# Mutating a minibinder against an XRE-family transcriptional regulator

The starting design was a 71-residue minibinder that laid its first helix, its third helix and a loop against a mostly helical surface. Its target was a DNA-binding transcriptional regulator from Pseudomonadota with an XRE-family helix-turn-helix domain.

Target sequence: MQGVADKAFGEVLRELRLEKGLSQEQLALDADLQRNYVSLLERGLNSATLKTVFKIAPVLGIKASAMLQLVEEKAGKSSRGPAKRPRRVTRKPSTAKA

Starting design: MSEEEIEELLAIYAEFAGEELKEFYSPDGEIMIPPLSGKSARKMWRKFLKFLKEAEEEFEEKKAARAAKKQ

From the binder's first helix, Ile6, Leu9, Leu10 and Tyr13 covered a patch formed by target Leu50, Lys51, Phe54 and Lys55, while Glu3 and Glu7 made salt bridges to target Lys51. In the binder's loop, Ile31 and Ile33 formed backbone hydrogen bonds with target Leu50 and Ala48, respectively. The third helix set Trp45, Phe48 and Leu49 around target Leu68, with Leu52 and Glu56 reaching target Ala64 and Ser65.

All structures and effects described here were computed rather than measured, with each effect coming from a comparison of predicted interfaces. Each mutant was judged against the parent sequence, meaning the best design up to that point.

## 1. Glutamate 30 to tryptophan and glutamate 56 to tryptophan

With both glutamates replaced by tryptophan, predicted binding was much weaker, and the parent sequence stayed as it was. Binder Glu56 had hydrogen-bonded to the backbone of target Ala64 and Ser65 and to the Ser65 side chain. Trp56 lost these bonds and rested against target Lys63. In the loop, Trp30 only grazed target Thr49, where Glu30 had sat closely, and binder Ile33 lost contact with target Val53.

An indole cannot accept hydrogen bonds as a carboxylate does, which makes position 56 a plausible cause, although neither mutation was tried alone.

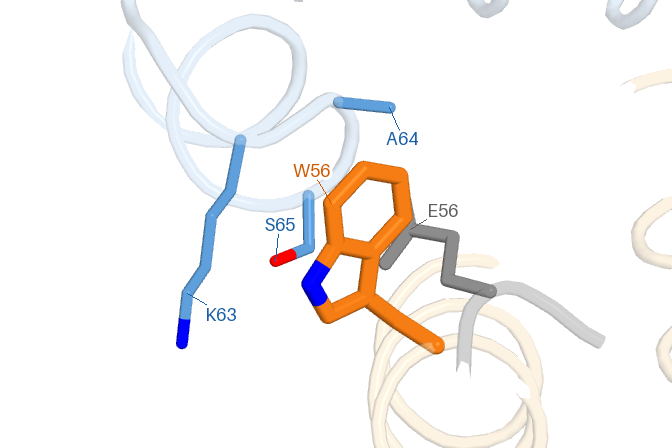
Glutamate 56 to tryptophan, with the old side chain in gray, the new one in orange and target Lys63, Ala64 and Ser65 in blue. Dashes in these pictures mark polar contacts in a single prediction; the text counts only contacts that most of the models share.

## 2. Tyrosine 13 to phenylalanine

Changing tyrosine 13 to phenylalanine had a positive predicted effect, and the mutation was carried forward. Both rings, projecting from the first helix, lay against target Leu50. The contacts do not explain the gain, but a ring without a polar hydroxyl may be easier to bury beside a leucine.

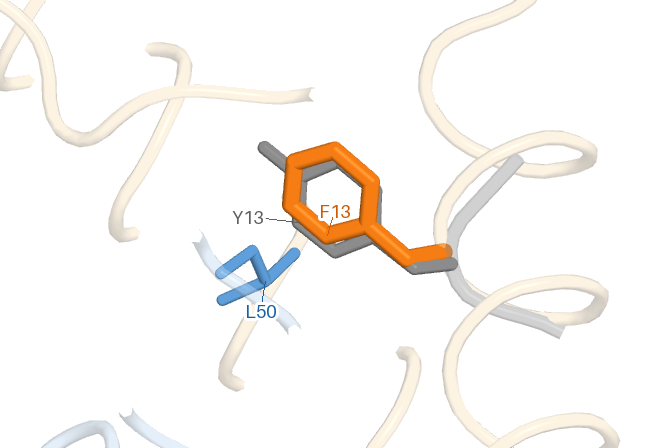
Tyrosine 13 to phenylalanine, beside target Leu50.

## 3. Tryptophan 45 to tyrosine

The mutation of tryptophan 45 to tyrosine was expected to enhance affinity, so this mutant became the parent sequence. In the third helix, Trp45 had touched target Leu68, Val71 and Glu72. Tyr45 gave up Val71, kept the other contacts and added a hydrogen bond to the backbone of target Leu68. Tyrosine probably suited this site because it combined an aromatic surface with a hydroxyl that had a partner.

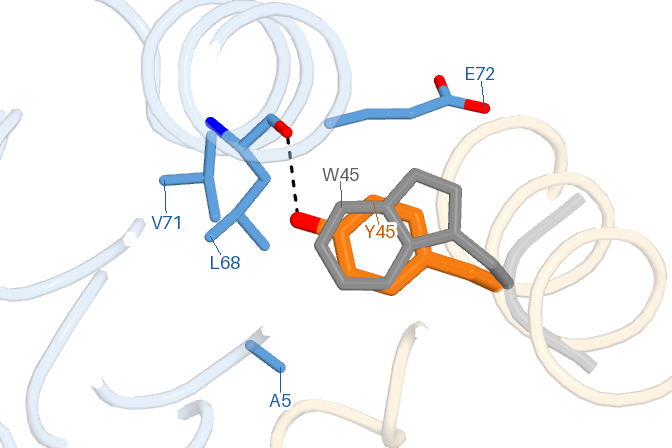
Tryptophan 45 to tyrosine, among target Ala5, Leu68, Val71 and Glu72.

## 4. Serine 37 to asparagine and glycine 38 to serine

Together, these two loop mutations gave stronger predicted binding, and both were kept. In the parent sequence Ser37 lay against target Val4, which Asn37 only brushed. Neither glycine nor serine at position 38 held a lasting contact with the target.

The contacts offer no clear reason for the gain. Replacing glycine can restrict a loop's flexibility, but neither mutation can be credited separately.

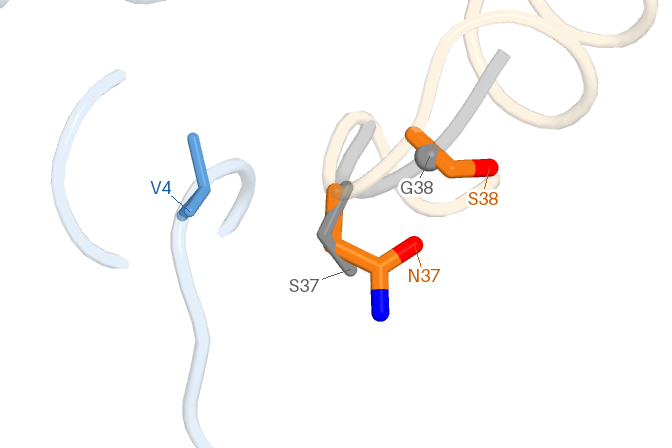
Serine 37 to asparagine and glycine 38 to serine, with target Val4.

## 5. Glutamate 5 to aspartate

Shortening glutamate 5 to aspartate left predicted binding about the same, and the mutation was not kept. Although it belonged to the first helix, neither side chain engaged the target consistently, and the negative charge was preserved.

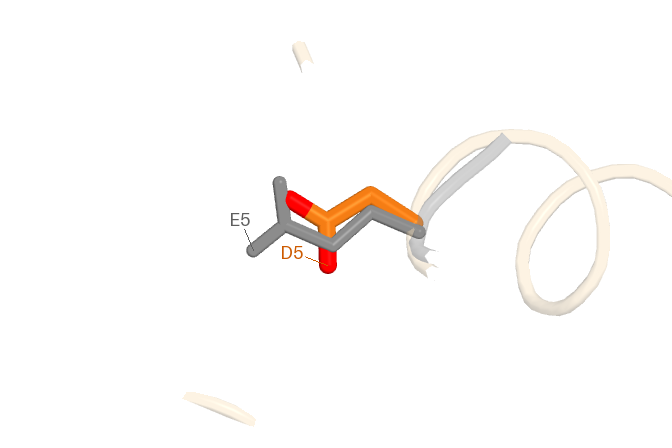
Glutamate 5 to aspartate, with no target residue near enough to draw.

## 6. Serine 40 to lysine

The predicted effect of serine 40 to lysine was neutral, so serine stayed. Neither residue at this third-helix position had a regular partner on the target. Elsewhere, a salt bridge that the parent sequence made between binder Glu3 and target Lys55 disappeared at no evident cost, suggesting that it contributed little.

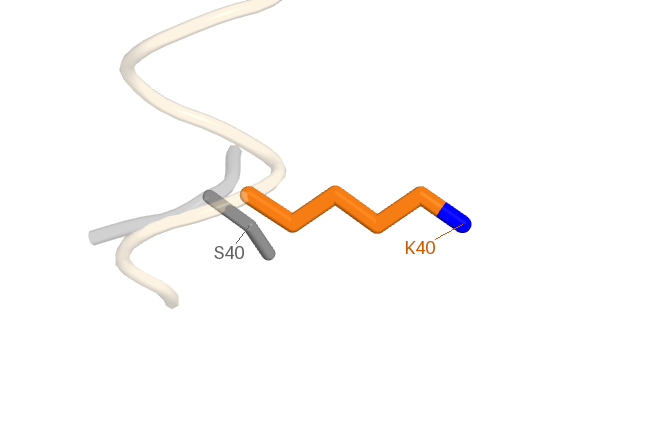
Serine 40 to lysine, with no target residue within drawing range.

## 7. Isoleucine 31 to valine and asparagine 37 to glutamine

This pair of loop mutations was expected to reduce affinity and was set aside. Like isoleucine, Val31 touched target Leu50 and kept the backbone hydrogen bond to it. Gln37 made fuller contact than asparagine had, lying against target Met1 and Val4. Binder Glu3 lost its salt bridge to target Lys55 but also moved clear of the similarly charged target Asp32.

These contacts leave the result unexplained. Valine may have filled its space less well, or glutamine may have suited the loop less.

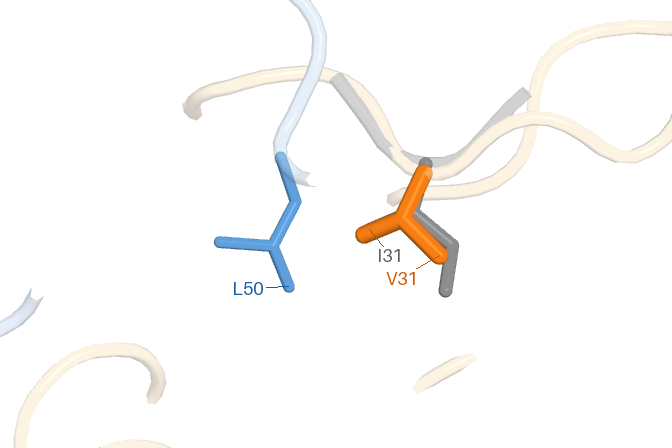
Isoleucine 31 to valine, next to target Leu50.

## 8. Lysine 62 to arginine

Exchanging lysine 62 for arginine made no appreciable difference to predicted binding, and the parent sequence was retained. One positive side chain replaced another in a part of the third helix that did not engage the target.

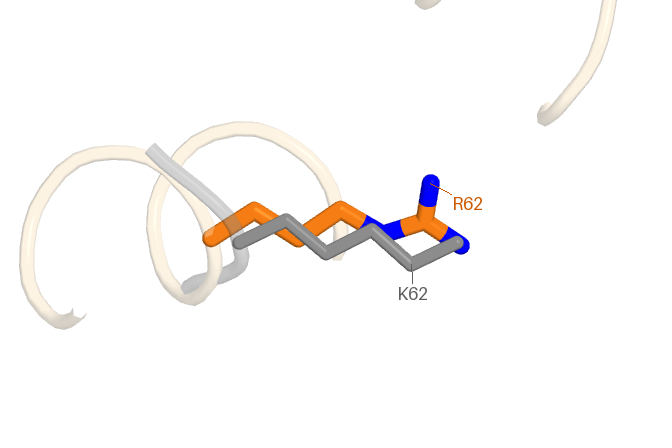
Lysine 62 to arginine, with no target residue close enough to appear.

## 9. Tyrosine 45 to glutamate

Tyrosine 45 to glutamate had a strongly negative predicted effect, and tyrosine was retained. Glu45 lost both the packing against target Leu68 and the hydrogen bond to its backbone. It still touched target Glu72, now bringing two negative charges together. Among other shifts, binder Leu36 left target Ala5 and Ala75 for Leu68, and binder Lys53 lost target Ser65. Loss of the ring and charge repulsion probably both contributed.

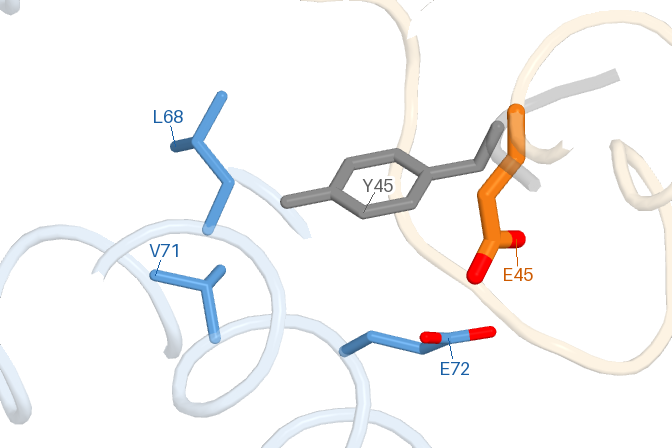
Tyrosine 45 to glutamate, facing target Leu68, Val71 and Glu72.

## 10. Leucine 21 to methionine and serine 26 to threonine

Predicted binding was essentially unchanged in this double mutant, and neither mutation was adopted. Position 21 in the second helix and position 26 in the loop made no persistent contact with the target before or after. The bridge from binder Glu3 to target Lys55 again vanished without apparent penalty.

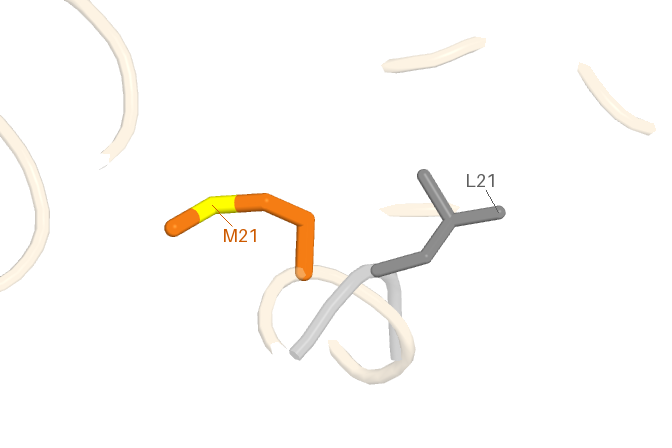
Leucine 21 to methionine, with no target residue near enough to show.

## 11. Lysine 69 to alanine

Trimming lysine 69 to alanine was not expected to alter affinity, so lysine stayed. Near the binder's C-terminus, neither residue settled against the target, and the charge seemed dispensable to the interface.

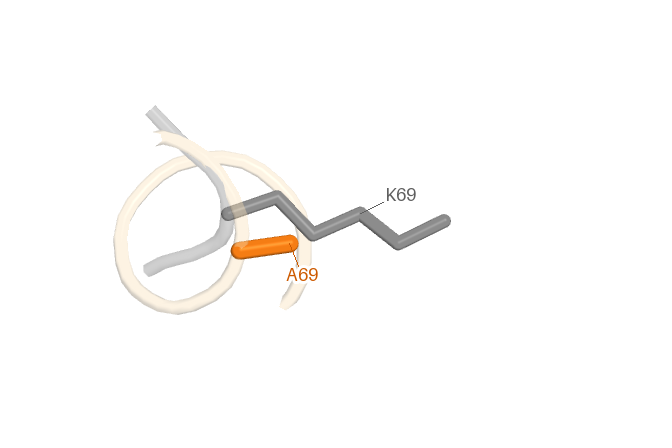
Lysine 69 to alanine, too far from the target for any of its residues to be drawn.

## 12. Leucine 49 to isoleucine

Leucine 49 to isoleucine had a neutral predicted effect and was not carried forward. In the parent sequence, this third-helix leucine touched target Ser65 and Leu68, whereas isoleucine touched Leu68 and Gln69. The site apparently tolerated either branching pattern in a hydrophobic side chain that still covered target Leu68.

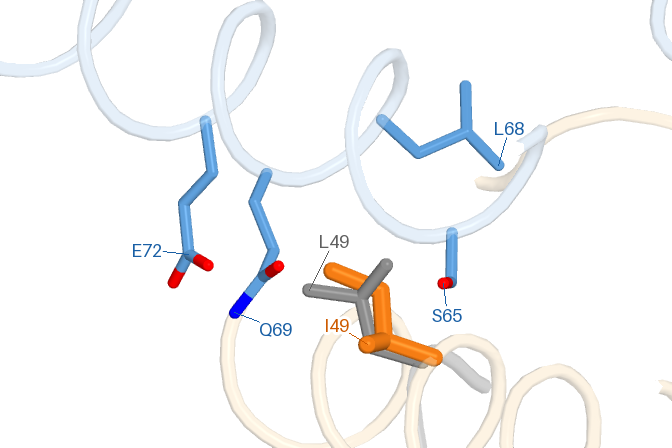
Leucine 49 to isoleucine, with target Ser65, Leu68, Gln69 and Glu72.

## 13. Glutamate 61 to lysine

Reversing a charge with glutamate 61 to lysine left predicted binding where it was, and the parent sequence stood. Neither side chain held on to the target from this part of the third helix. In the loop, binder Pro35 gained contact with target Gln2 and binder Asn37 hydrogen-bonded to the backbone of target Met1, with no evident benefit.

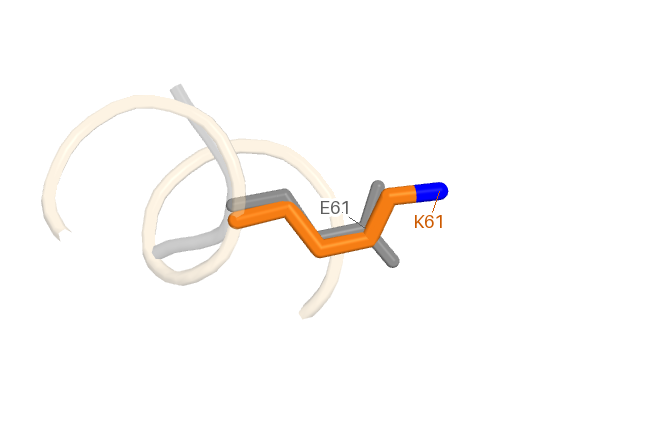
Glutamate 61 to lysine, with no target residue in drawing distance.

## 14. Aspartate 28 to alanine

The mutant changing aspartate 28 to alanine was predicted to bind about as well as the parent sequence and was not kept. This loop position lacked a stable target contact in either form, so its carboxylate probably mattered little to the interface.

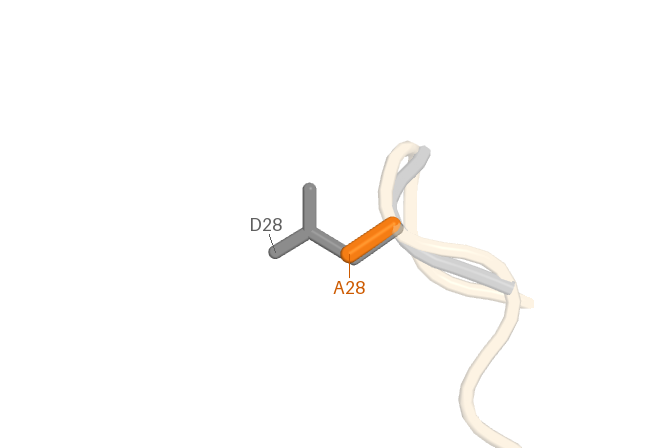
Aspartate 28 to alanine, with no target residue close enough to include.

## 15. Isoleucine 31 to serine and asparagine 37 to methionine

These loop mutations were expected to reduce affinity greatly, and both were discarded. Ser31 preserved the backbone hydrogen bond with target Leu50 but lost isoleucine's packing against it. Met37 reached target Met1 and Gln2, whereas asparagine had skimmed Val4. Target Lys51 gained a backbone hydrogen bond with binder Gly29 but lost its salt bridge to binder Glu7 and its contact with binder Leu10. Binder Glu30 also came away from target Thr49.

A small polar residue at position 31 may have unsettled this whole region. Both mutants at that position also changed residue 37, however, so the cause was not isolated.

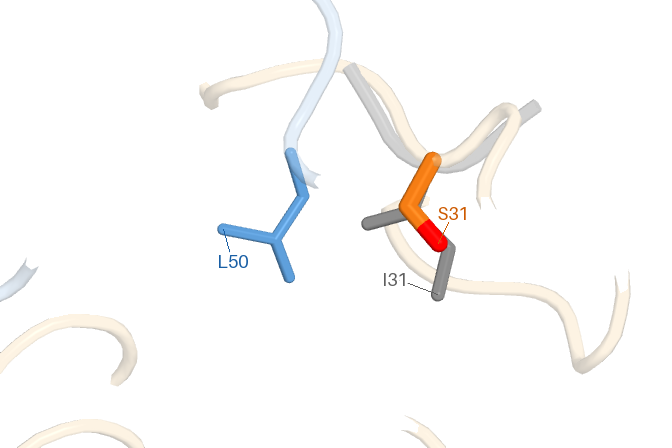
Isoleucine 31 to serine, beside target Leu50.

## 16. Leucine 36 to tryptophan

Enlarging leucine 36 to tryptophan made predicted binding far weaker, so leucine remained. From the loop, Leu36 had nestled among target Ala5, Val71, Glu72 and Ala75, and Trp36 kept all but Val71. Binder Pro35 gained contact with target Gln2, while binder Glu3 lost its bridge to target Lys55.

These changes were modest for so large an effect. The rigid indole may have been too bulky to sit as deeply as leucine.

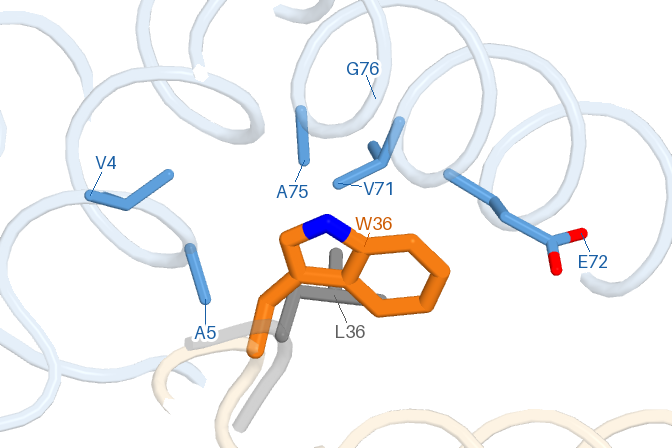
Leucine 36 to tryptophan, among target Val4, Ala5, Val71, Glu72, Ala75 and Gly76.

## 17. Tyrosine 45 to asparagine

For tyrosine 45 to asparagine, the predicted effect was strongly negative, and the mutation was dropped. Asn45 sustained none of tyrosine's interactions with target Leu68 and Glu72. Binder Leu36 again lost target Ala5 and Ala75, which binder Asn37 now touched, along with target Val4.

Because asparagine is uncharged, repulsion alone could not explain both losses at position 45. A large ring probably covered target Leu68 and helped hold binder Leu36 in place.

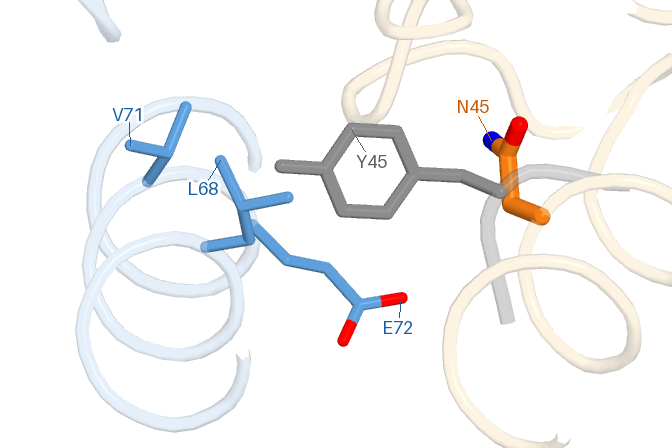
Tyrosine 45 to asparagine, with target Leu68, Val71 and Glu72.

## 18. Leucine 9 to tyrosine

Predicted binding was weaker with leucine 9 changed to tyrosine, and the parent sequence was kept. Both residues lay against target Phe54 from the first helix, and binder Asn37 gained a hydrogen bond to the backbone of target Met1. The contacts do not account for the loss, though a larger, more polar side chain may have fitted this patch less well.

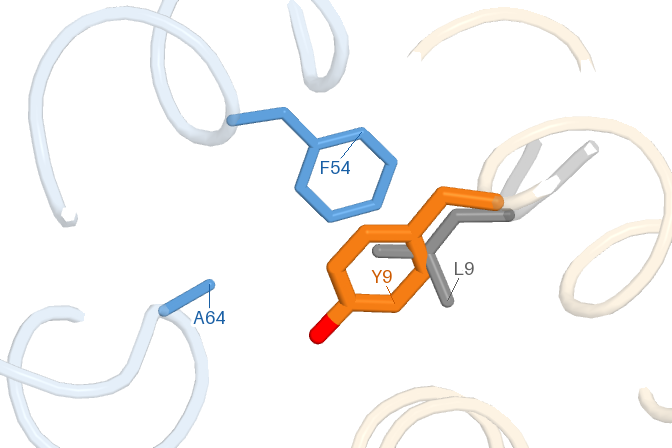
Leucine 9 to tyrosine, near target Phe54 and Ala64.

## The resulting design and what the target wants

The best design was mutant 4, which combined tyrosine 13 to phenylalanine, tryptophan 45 to tyrosine, serine 37 to asparagine and glycine 38 to serine. Its predicted binding was far stronger than that of the starting design, and its interface was modelled with confidence.

Final design: MSEEEIEELLAIFAEFAGEELKEFYSPDGEIMIPPLNSKSARKMYRKFLKFLKEAEEEFEEKKAARAAKKQ

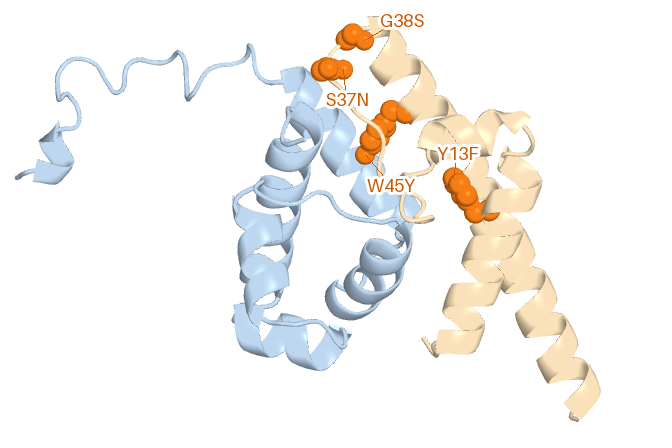
The whole final complex, with the target in pale blue, the binder in pale orange and the side chains that differ from the start as orange spheres.

The predictions favor hydrophobic cover for target Leu50, Phe54 and Leu68, supplied here by binder Ile6, Leu9, Leu10, Phe13, Ile31, Ile33, Phe48, Leu49 and Leu52. Single mutations support phenylalanine at binder position 13, leucine at 9 and 36, and either leucine or isoleucine at 49. At position 45 they favor tyrosine, an aromatic residue that can also hydrogen-bond to the target backbone. Binder Asn37 and Ser38 are favored as a pair.

Polar contacts surround this core in the model: backbone hydrogen bonds from binder Ile31 and Ile33, the bonds of binder Glu56 to target Ala64 and Ser65, and salt bridges from binder Glu3 and Glu7 to target Lys51 and from binder Arg46 to target Glu72. Keeping Ile31 and Glu56 looks prudent, although that evidence comes only from double mutants.

The predictions disfavor glutamate or asparagine at binder position 45, tryptophan at 36 and tyrosine at 9, and they suggest little to gain from mutating only residues away from the interface.